# A minibinder for a pentapeptide repeat-containing protein from Cyanophyceae

Target sequence: MRFLFESDIISKLNLSLRGADLRNVDLRGAHLCGINLSGTNLGNANLNGADLSNADLRVVTLRGANLMLTNLSNANLSSANLGSANLMLTNLSNANLSKTHLRDADLSSAENWTEDQLSEARFCKTKLPEGCKLNPSRNCDEWQLDTLIE

Starting binder sequence: MSKAFIIGLKPKKEDQVYVAFKKKDGSFAIIKLRVDENGDSEAIDQSKAKDEEELEKFMKDNKLEKIEEQ

Folding the sequences together gives this model.
């Protein structure tokens, strides 16, 4: 009995893990370019230095995840929950942050961001990168449900 | 470092594959995927293994082989 799954096919598959429990996975330095992780639970995952460029991360839970030095260029993080995530030194070039939840997240030293891009996200006690003029707590009134979850 | 393990399954259905993700504590999350004729996939089940020995038993019990590490 066999099944073959070449590495190139992994990058080409529209792999859906919606609802999967991937909490505490160790994906440091992983090559995940273009992967579809939409709707997964990656709470407390270690993604330090991973390549998630072009990834579909819509509605992902990344609460408490370590995304330091992660490449998120062109990734879709719309409606993702990144509460308390470490996003220091991430590459945010062209990432979609529409409705992304960043309560207590650390974006200090994030790279290739724009204010227009960041303005689409929701902040409460968020550490914003130097030079960003957005209010890091502008959405604290919107977090009643997140308080119950946290 | 930690890698996804792609494990083939046949003859039950050619449209199924397993992916294992290593956790920080050395255990594994094992995700069963259905793959359609267009190559699109959907997660349909999840299992776990506490260590590599249990992962190998899971693979043997389900007639699975590692295909390639990334």
């Amino acid at each position: 009995m066999r099944f073959l799954f070449e590495s190139d096919i992994i990058s080409k598959l529209n792999l859906s893990l919606r609802g999967a429990d991937l909490r505490n996975v160790d994906l440091r330095g992983a090559h995940l370019c273009g992967i579809n992780l939409s709707g997964t639970n990656l709470g407390n995952a270690n993604l330090n230095g991973a390549d998630l460029s072009n990834a579909d991360l819509r509605v992902v839970t990344l609460r408490g995840a370590n995304l330091m030095l992660t490449n998120l260029s062109n990734a879709n993080l719309s409606s993702a929950n990144l509460g308390s995530a470490n996003l220091m030194l991430t590459n945010l070039s062209n990432a979609n942050l529409s409705k992304t939840h960043l309560r207590d997240a650390d974006l200090s030293s994030a790279e290739n961001w724009t204010e227009d891009q960041l303005s689409e996200a929701r902040f409460c006690k968020t550490k914003l990168p130097e030079g960003c003029k957005l209010n890091p707590s502008r959405n604290c009134d919107e977090w009643q449900l997140d308080t119950l979850i946290e | 470092m930690s890698k996804a393990f792609i494990i083939g399954l046949k003859p039950k259905k050619e449209d199924q594959v397993y992916v294992a993700f290593k956790k920080k504590d050395g255990s594994f999350a094992i995700i069963k995927l259905r793959v359609d004729e267009n190559g699109d996939s959907e997660a349909i089940d999840q299992s776990k293994a506490k260590d590599e020995e249990e992962l190998e038993k899971f693979m043997k019990d389900n007639k699975l082989e590692k295909i390639e590490e990334q």

All structures and binding outcomes here are computed predictions, with no laboratory measurement behind them.

## The contacts around target Asn24 and Asp26

The first design makes K22D and K24G in the starting binder. Binder Lys22 pairs its backbone with target Asp26, while Lys24 pairs with target Asn24, rests against both residues and hydrogen-bonds to the target's Asn44 backbone. Relative to the start, these substitutions make the predicted interaction much weaker. No reliable bound arrangement emerges. An aspartate beside the target's Asp26 may be repelled, and glycine gives up packing and loosens the backbone, so either could be responsible. The starting binder remains the current lead.

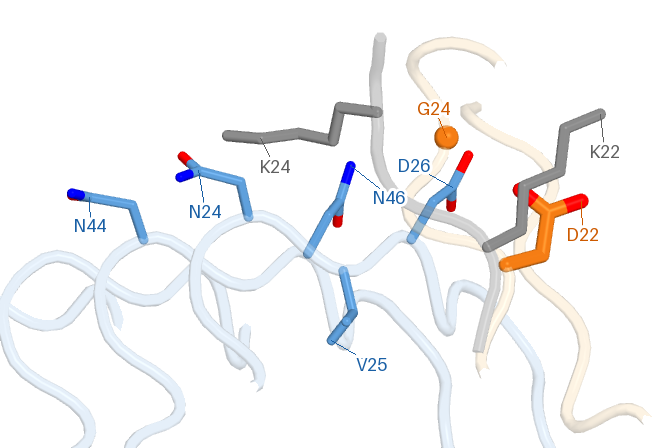
K24G and K22D, laid onto the earlier pose near target Asn24, Asp26 and Asn44, with old side chains gray, new ones orange and target residues blue. Throughout, dashed lines are the polar contacts of just the one model drawn; the description keeps to bonds found in a majority of the models.

## The strand pairing and nearby leucines

Next come K12E, V19L and S41A. Binder Lys12 and Val19 have no consistent contacts, and Ser41 hydrogen-bonds to the backbone of target Ser16. With these substitutions, the modelled complex strengthens, and this becomes the current lead. The pose shifts: Leu19 reaches target Phe5 and Leu15, and Ala41 nestles against target Leu13 and Leu15 while pairing its backbone with target Asn14 and Ser16. Binder Gly39 and Asp40 also bond to that Asn14, although Lys24 slips off target Asp26 and Glu12 touches nothing steadily. Better hydrophobic packing and strand pairing probably explain the gain together.

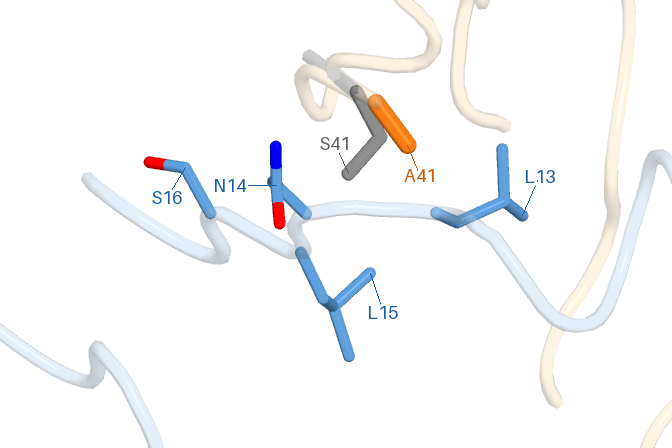
S41A beside target Leu13, Asn14, Leu15 and Ser16.

The following design carries L33I, A41K and E68V. Binder Leu33 grazes target residues 15 to 17, Ala41 sits on target Leu13 and Leu15 within the paired strand, and Glu68 has no regular partner. The predicted effect is to reduce binding, so the lead stays. Ile33 contacts target Leu15 and Val68 remains free. Lys41 keeps the leucine contacts and bonds to the target's Leu13 backbone, but both it and binder Gly39 lose their pairing with target Asn14. A long side chain at 41 may pry the strands apart.

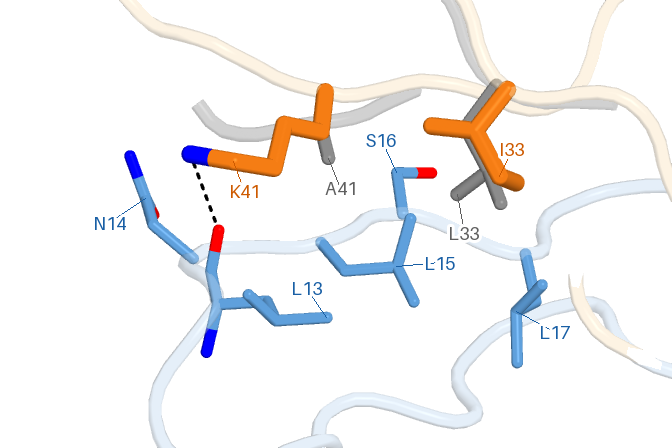
A41K and L33I with target residues Leu13 through Leu17.

L19W, K23N and A43D change three contact residues. Binder Leu19 lies against target Phe5 and Leu15, Lys23 against target Asn24 and Val25, and Ala43 pairs with target Ser16. Placed in the current lead, they shift predicted binding sharply for the worse and are dropped. The binder finds no dependable pose. Tryptophan may be too bulky, asparagine too short to replace lysine's packing, or aspartate poorly suited to the strand.

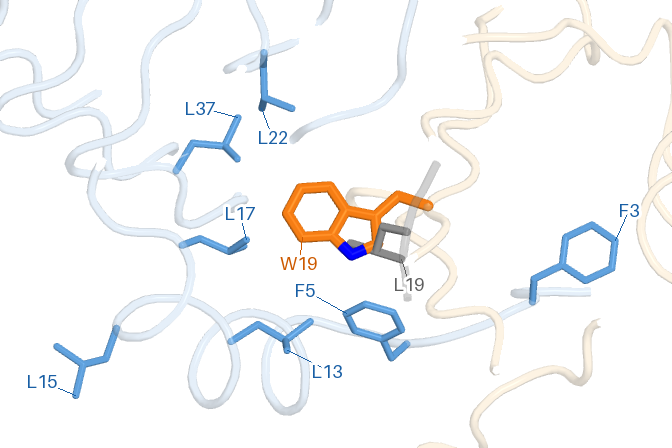
L19W among target residues including Phe5, Leu13, Leu15 and Leu17.

Another design combines K24H and A41I. Binder Lys24 holds target Asn24 and Asn44, and Ala41 faces target Leu13 and Leu15. This variant is predicted to bind far less avidly than the current lead, and is set aside. Both new residues keep the old contacts, His24 adds target Asp26 and Asn46, and binder Ile67 reaches target Phe3. However, the pose moves and binder Gly39 loses its bond to target Asn14. That echoes the lysine variant and suggests crowding at 41, though the contacts hardly explain so large a loss.

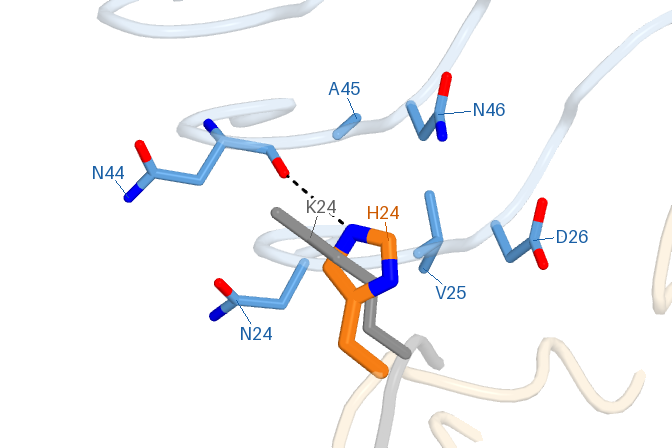
K24H near target Asn24, Asp26, Asn44 and Asn46.

Now take G8P, E14Y and A41G. Binder Gly8 and Glu14 lack steady contacts, while Ala41 presents its methyl group to the target leucines. Relative to the current lead, the predicted interaction is neither stronger nor weaker, and the substitutions are not kept. Gly41 preserves the backbone pairing without the packing, and binder Asp40 loses its bond to target Asn14. Meanwhile, Pro8 meets target Leu4, binder Leu33 settles on target Leu17, and Tyr14 stays free. Gains may offset losses, and position 41 seems to accept shrinking more readily than growing.

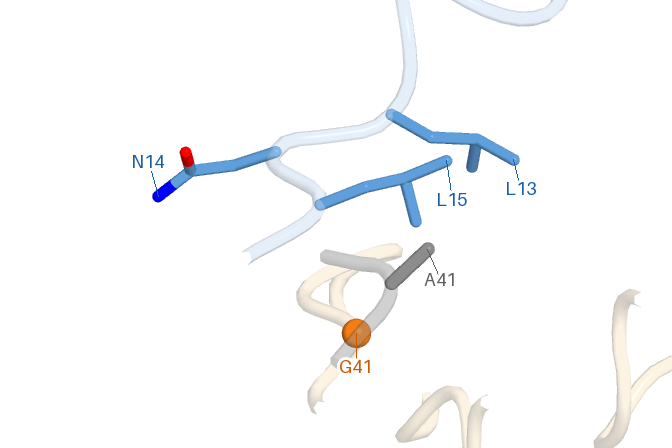
A41G beside target Leu13, Asn14 and Leu15.

The next substitutions are A29L, V35I and E42I. Binder Ala29 brushes target Asp21 and Leu22, Val35 rests on target Leu13, and Glu42 only just reaches target Ser16. With them, the modelled complex weakens greatly, leaving the lead unchanged. No convincing pose remains. Added bulk at 29 or 35 could obstruct the fit, or position 42 may prefer a polar residue.

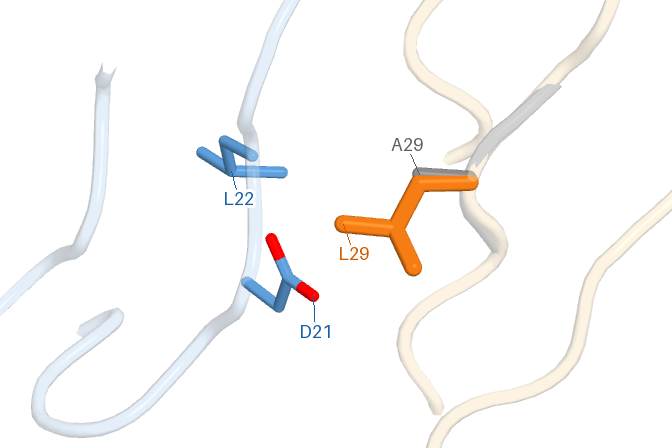
A29L, superimposed on the earlier pose, near target Asp21 and Leu22.

P11F, A41I and E42W follow. Binder Pro11 has no lasting contact, Ala41 lies on the target leucines, and Glu42 skims target Ser16. What they do in the prediction is cut binding severely, and none is retained. Again there is no trustworthy pose. Isoleucine at 41 has now accompanied two large losses, which supports a size limit, but either aromatic residue could contribute.

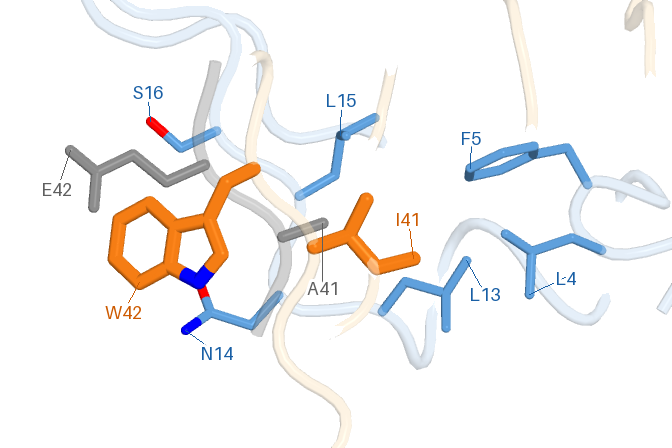
A41I and E42W near target Phe5 and Leu13 through Ser16.

The next design makes D15N and D40N. Binder Asp15 has no steady partner, and Asp40 hydrogen-bonds to target Asn14. Together they shift predicted binding favorably, giving a new current lead. Binder Asn40 keeps that bond and Asn15 remains out of contact. The contacts offer no explanation, but shedding negative charge may help against a target that is acidic overall.

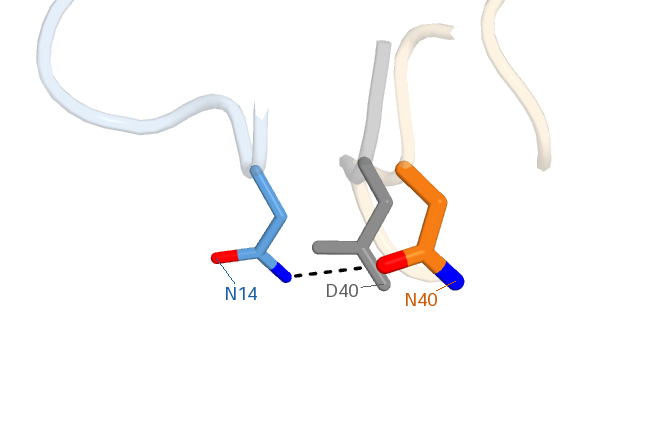
D40N beside target Asn14.

## The binder's termini and loops

F5K and Q70N alter both ends of the binder, where Phe5 leans on target Leu27 and Gln70 on target Arg2. This variant is expected to bind about as well as the current lead, which stays in place. Lys5 keeps the Leu27 contact and forms a salt bridge with target Asp26, but also approaches the positive target Arg28. Asn70 loses its predecessor's contact. The attraction may simply be cancelled by these costs.

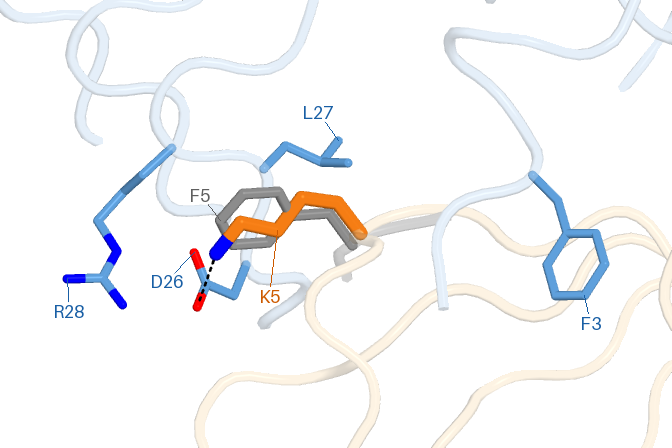
F5K with target Asp26, Leu27 and Arg28.

Then come F5L and G39Q. Binder Phe5 touches target Leu27, and Gly39 pairs with target Asn14. These substitutions make the predicted interaction neither stronger nor weaker than the current lead's, and are not carried forward. Leu5 still contacts target Leu27, while Gln39 keeps the pairing and adds packing on target Leu13. Apparently position 5 does not need a ring, and 39 has room for a side chain.

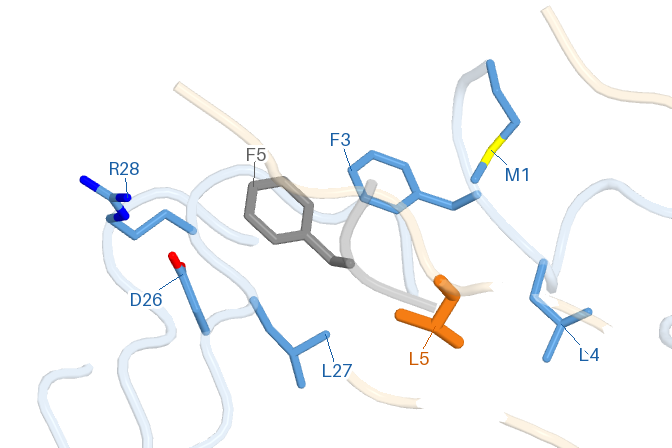
F5L near target Asp26, Leu27 and Arg28.

K3S, F5N and G8P rework the binder's N-terminus, where Lys3 and Gly8 have no stable contacts and Phe5 rests on target Leu27. The complex is predicted to strengthen, and this design becomes the current lead. In a shifted pose, Ser3 meets target Ala30, Asn5 bonds to the backbone of target Asp26, and Pro8 lies against target Ile10. Binder Met1 now reaches target Leu32 and Ile35, and Ser2 pairs with target His31. Smaller polar residues may let the terminus lie along the target. Proline may stiffen it, although G8P also appeared in a design with no net gain.

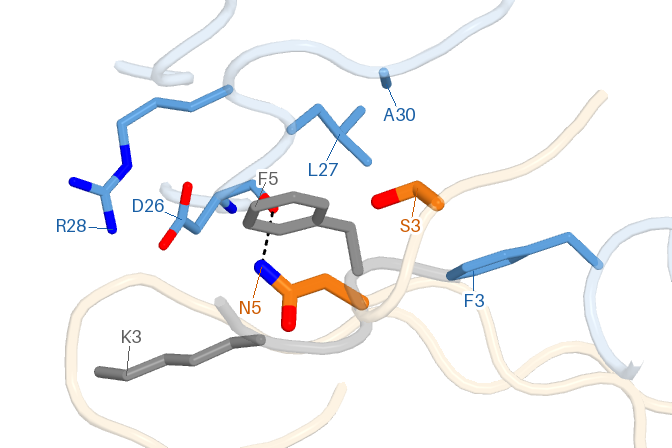
F5N and K3S near target Asp26, Leu27 and Ala30.

L9M, S47F and E53K replace binder residues with no consistent target contact. They leave predicted binding essentially as it was, and the lead is unchanged. The new side chains also stay clear of the target, which probably accounts for the indifference.

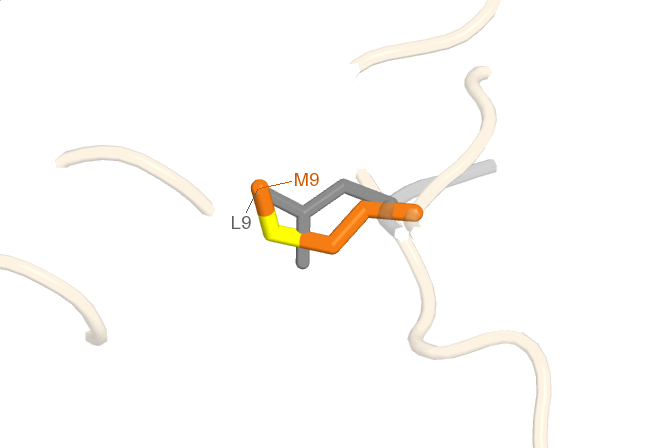
L9M, with no target residue close enough to draw.

P11G and Q16E likewise affect binder residues that make no steady contact. Placed in the current lead, they shift predicted binding favorably, and both are kept. Neither new residue engages the target, so any benefit is presumably indirect, perhaps through a more relaxed loop. The added glutamate also cautions against treating less negative charge as a general rule.

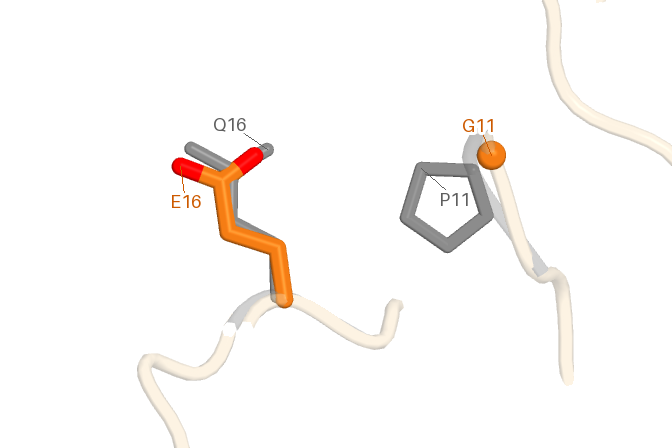
P11G and Q16E, with no target residue near enough to show.

Next are S2Y, S3L and E68N. Binder Ser2 pairs with target His31, Ser3 touches target Ala30, and Glu68 grazes target Phe3 and Phe5. The variant is predicted to bind less avidly than the current lead and is discarded. Tyr2 merely brushes target Arg28, Leu3 loses contact, and Asn68 skims target Asp8. Binder Ala43 gains target Leu17, but Met1 leaves target Ile35. The larger side chains probably keep the terminus from seating.

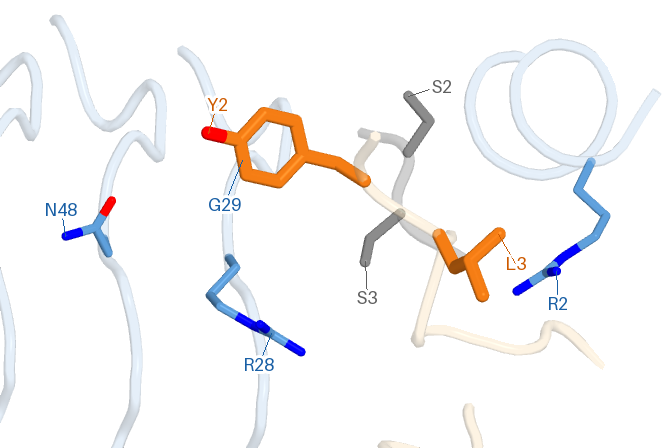
S2Y and S3L near target Arg2, Arg28 and Gly29, with the old binder laid onto the new pose.

N5Q, K22E and I67F act where binder Asn5 and Lys22 both bond to the backbone of target Asp26, and Ile67 touches target Ile9. Relative to the current lead, they make the predicted interaction weaker and are not adopted. Glu22 and Phe67 keep the old contacts, while Gln5 packs against target Asp26 and Leu27 and bonds to the target's Arg28 backbone instead. Binder Leu19 and Ala43 gain target Leu15 and Leu17 respectively, but Met1 and Ser2 let go of target Leu32, Ile35 and His31. The longer amide may displace the terminus, and an acid at 22 may again be repelled by the target's Asp26.

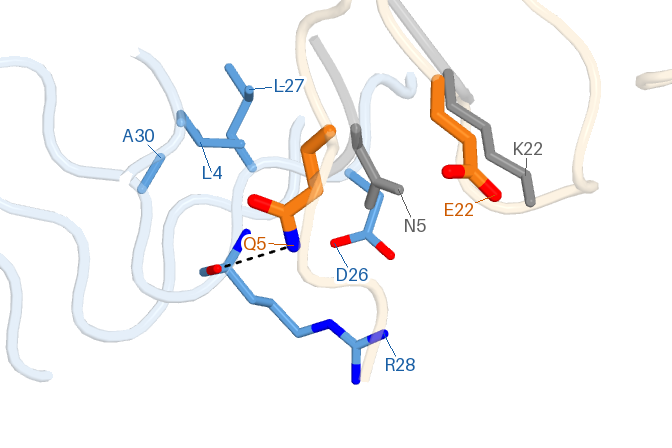
N5Q and K22E near target Asp26, Leu27 and Arg28.

## What this target wants from a binder

The best design carries K3S, F5N, G8P, P11G, K12E, D15N, Q16E, V19L, D40N and S41A. Its interface is confidently modelled, and it is predicted to bind far better than the starting binder.

Its sequence is: MSSANIIPLKGEKENEVYLAFKKKDGSFAIIKLRVDENGNAEAIDQSKAKDEEELEKFMKDNKLEKIEEQ

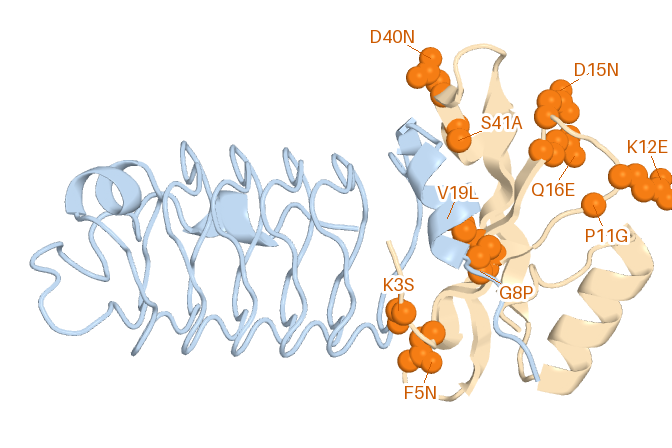
The whole final complex, with the target pale blue, the binder pale orange and side chains that differ from the start as orange spheres.

The predictions favor backbone pairing at two main sites: binder residues 39, 41 and 43 with target Asn14 and Ser16, and binder residues 22 and 24 with target Asp26 and Asn24. The first does best with a small residue at 41, such as alanine, and a hydrogen-bonding neighbor such as Asn40. The second favors keeping the lysines at 22 to 24.

Hydrophobic packing supports this pairing, with binder Ile6, Phe21, Ile31 and Val35 covering target leucines, and Pro8, Leu19 and Ile67 covering target Ile9 and Ile10. At the N-terminus, the predictions favor small residues at 2 and 3 and asparagine at 5, with Met1 reaching target Leu32 and Ile35.

They disfavor lysine or isoleucine at 41, acids at 22, tryptophan at 19, large hydrophobic residues at 42 and bulk at 2 and 3. Every design changes several residues at once, so each of these preferences remains an inference.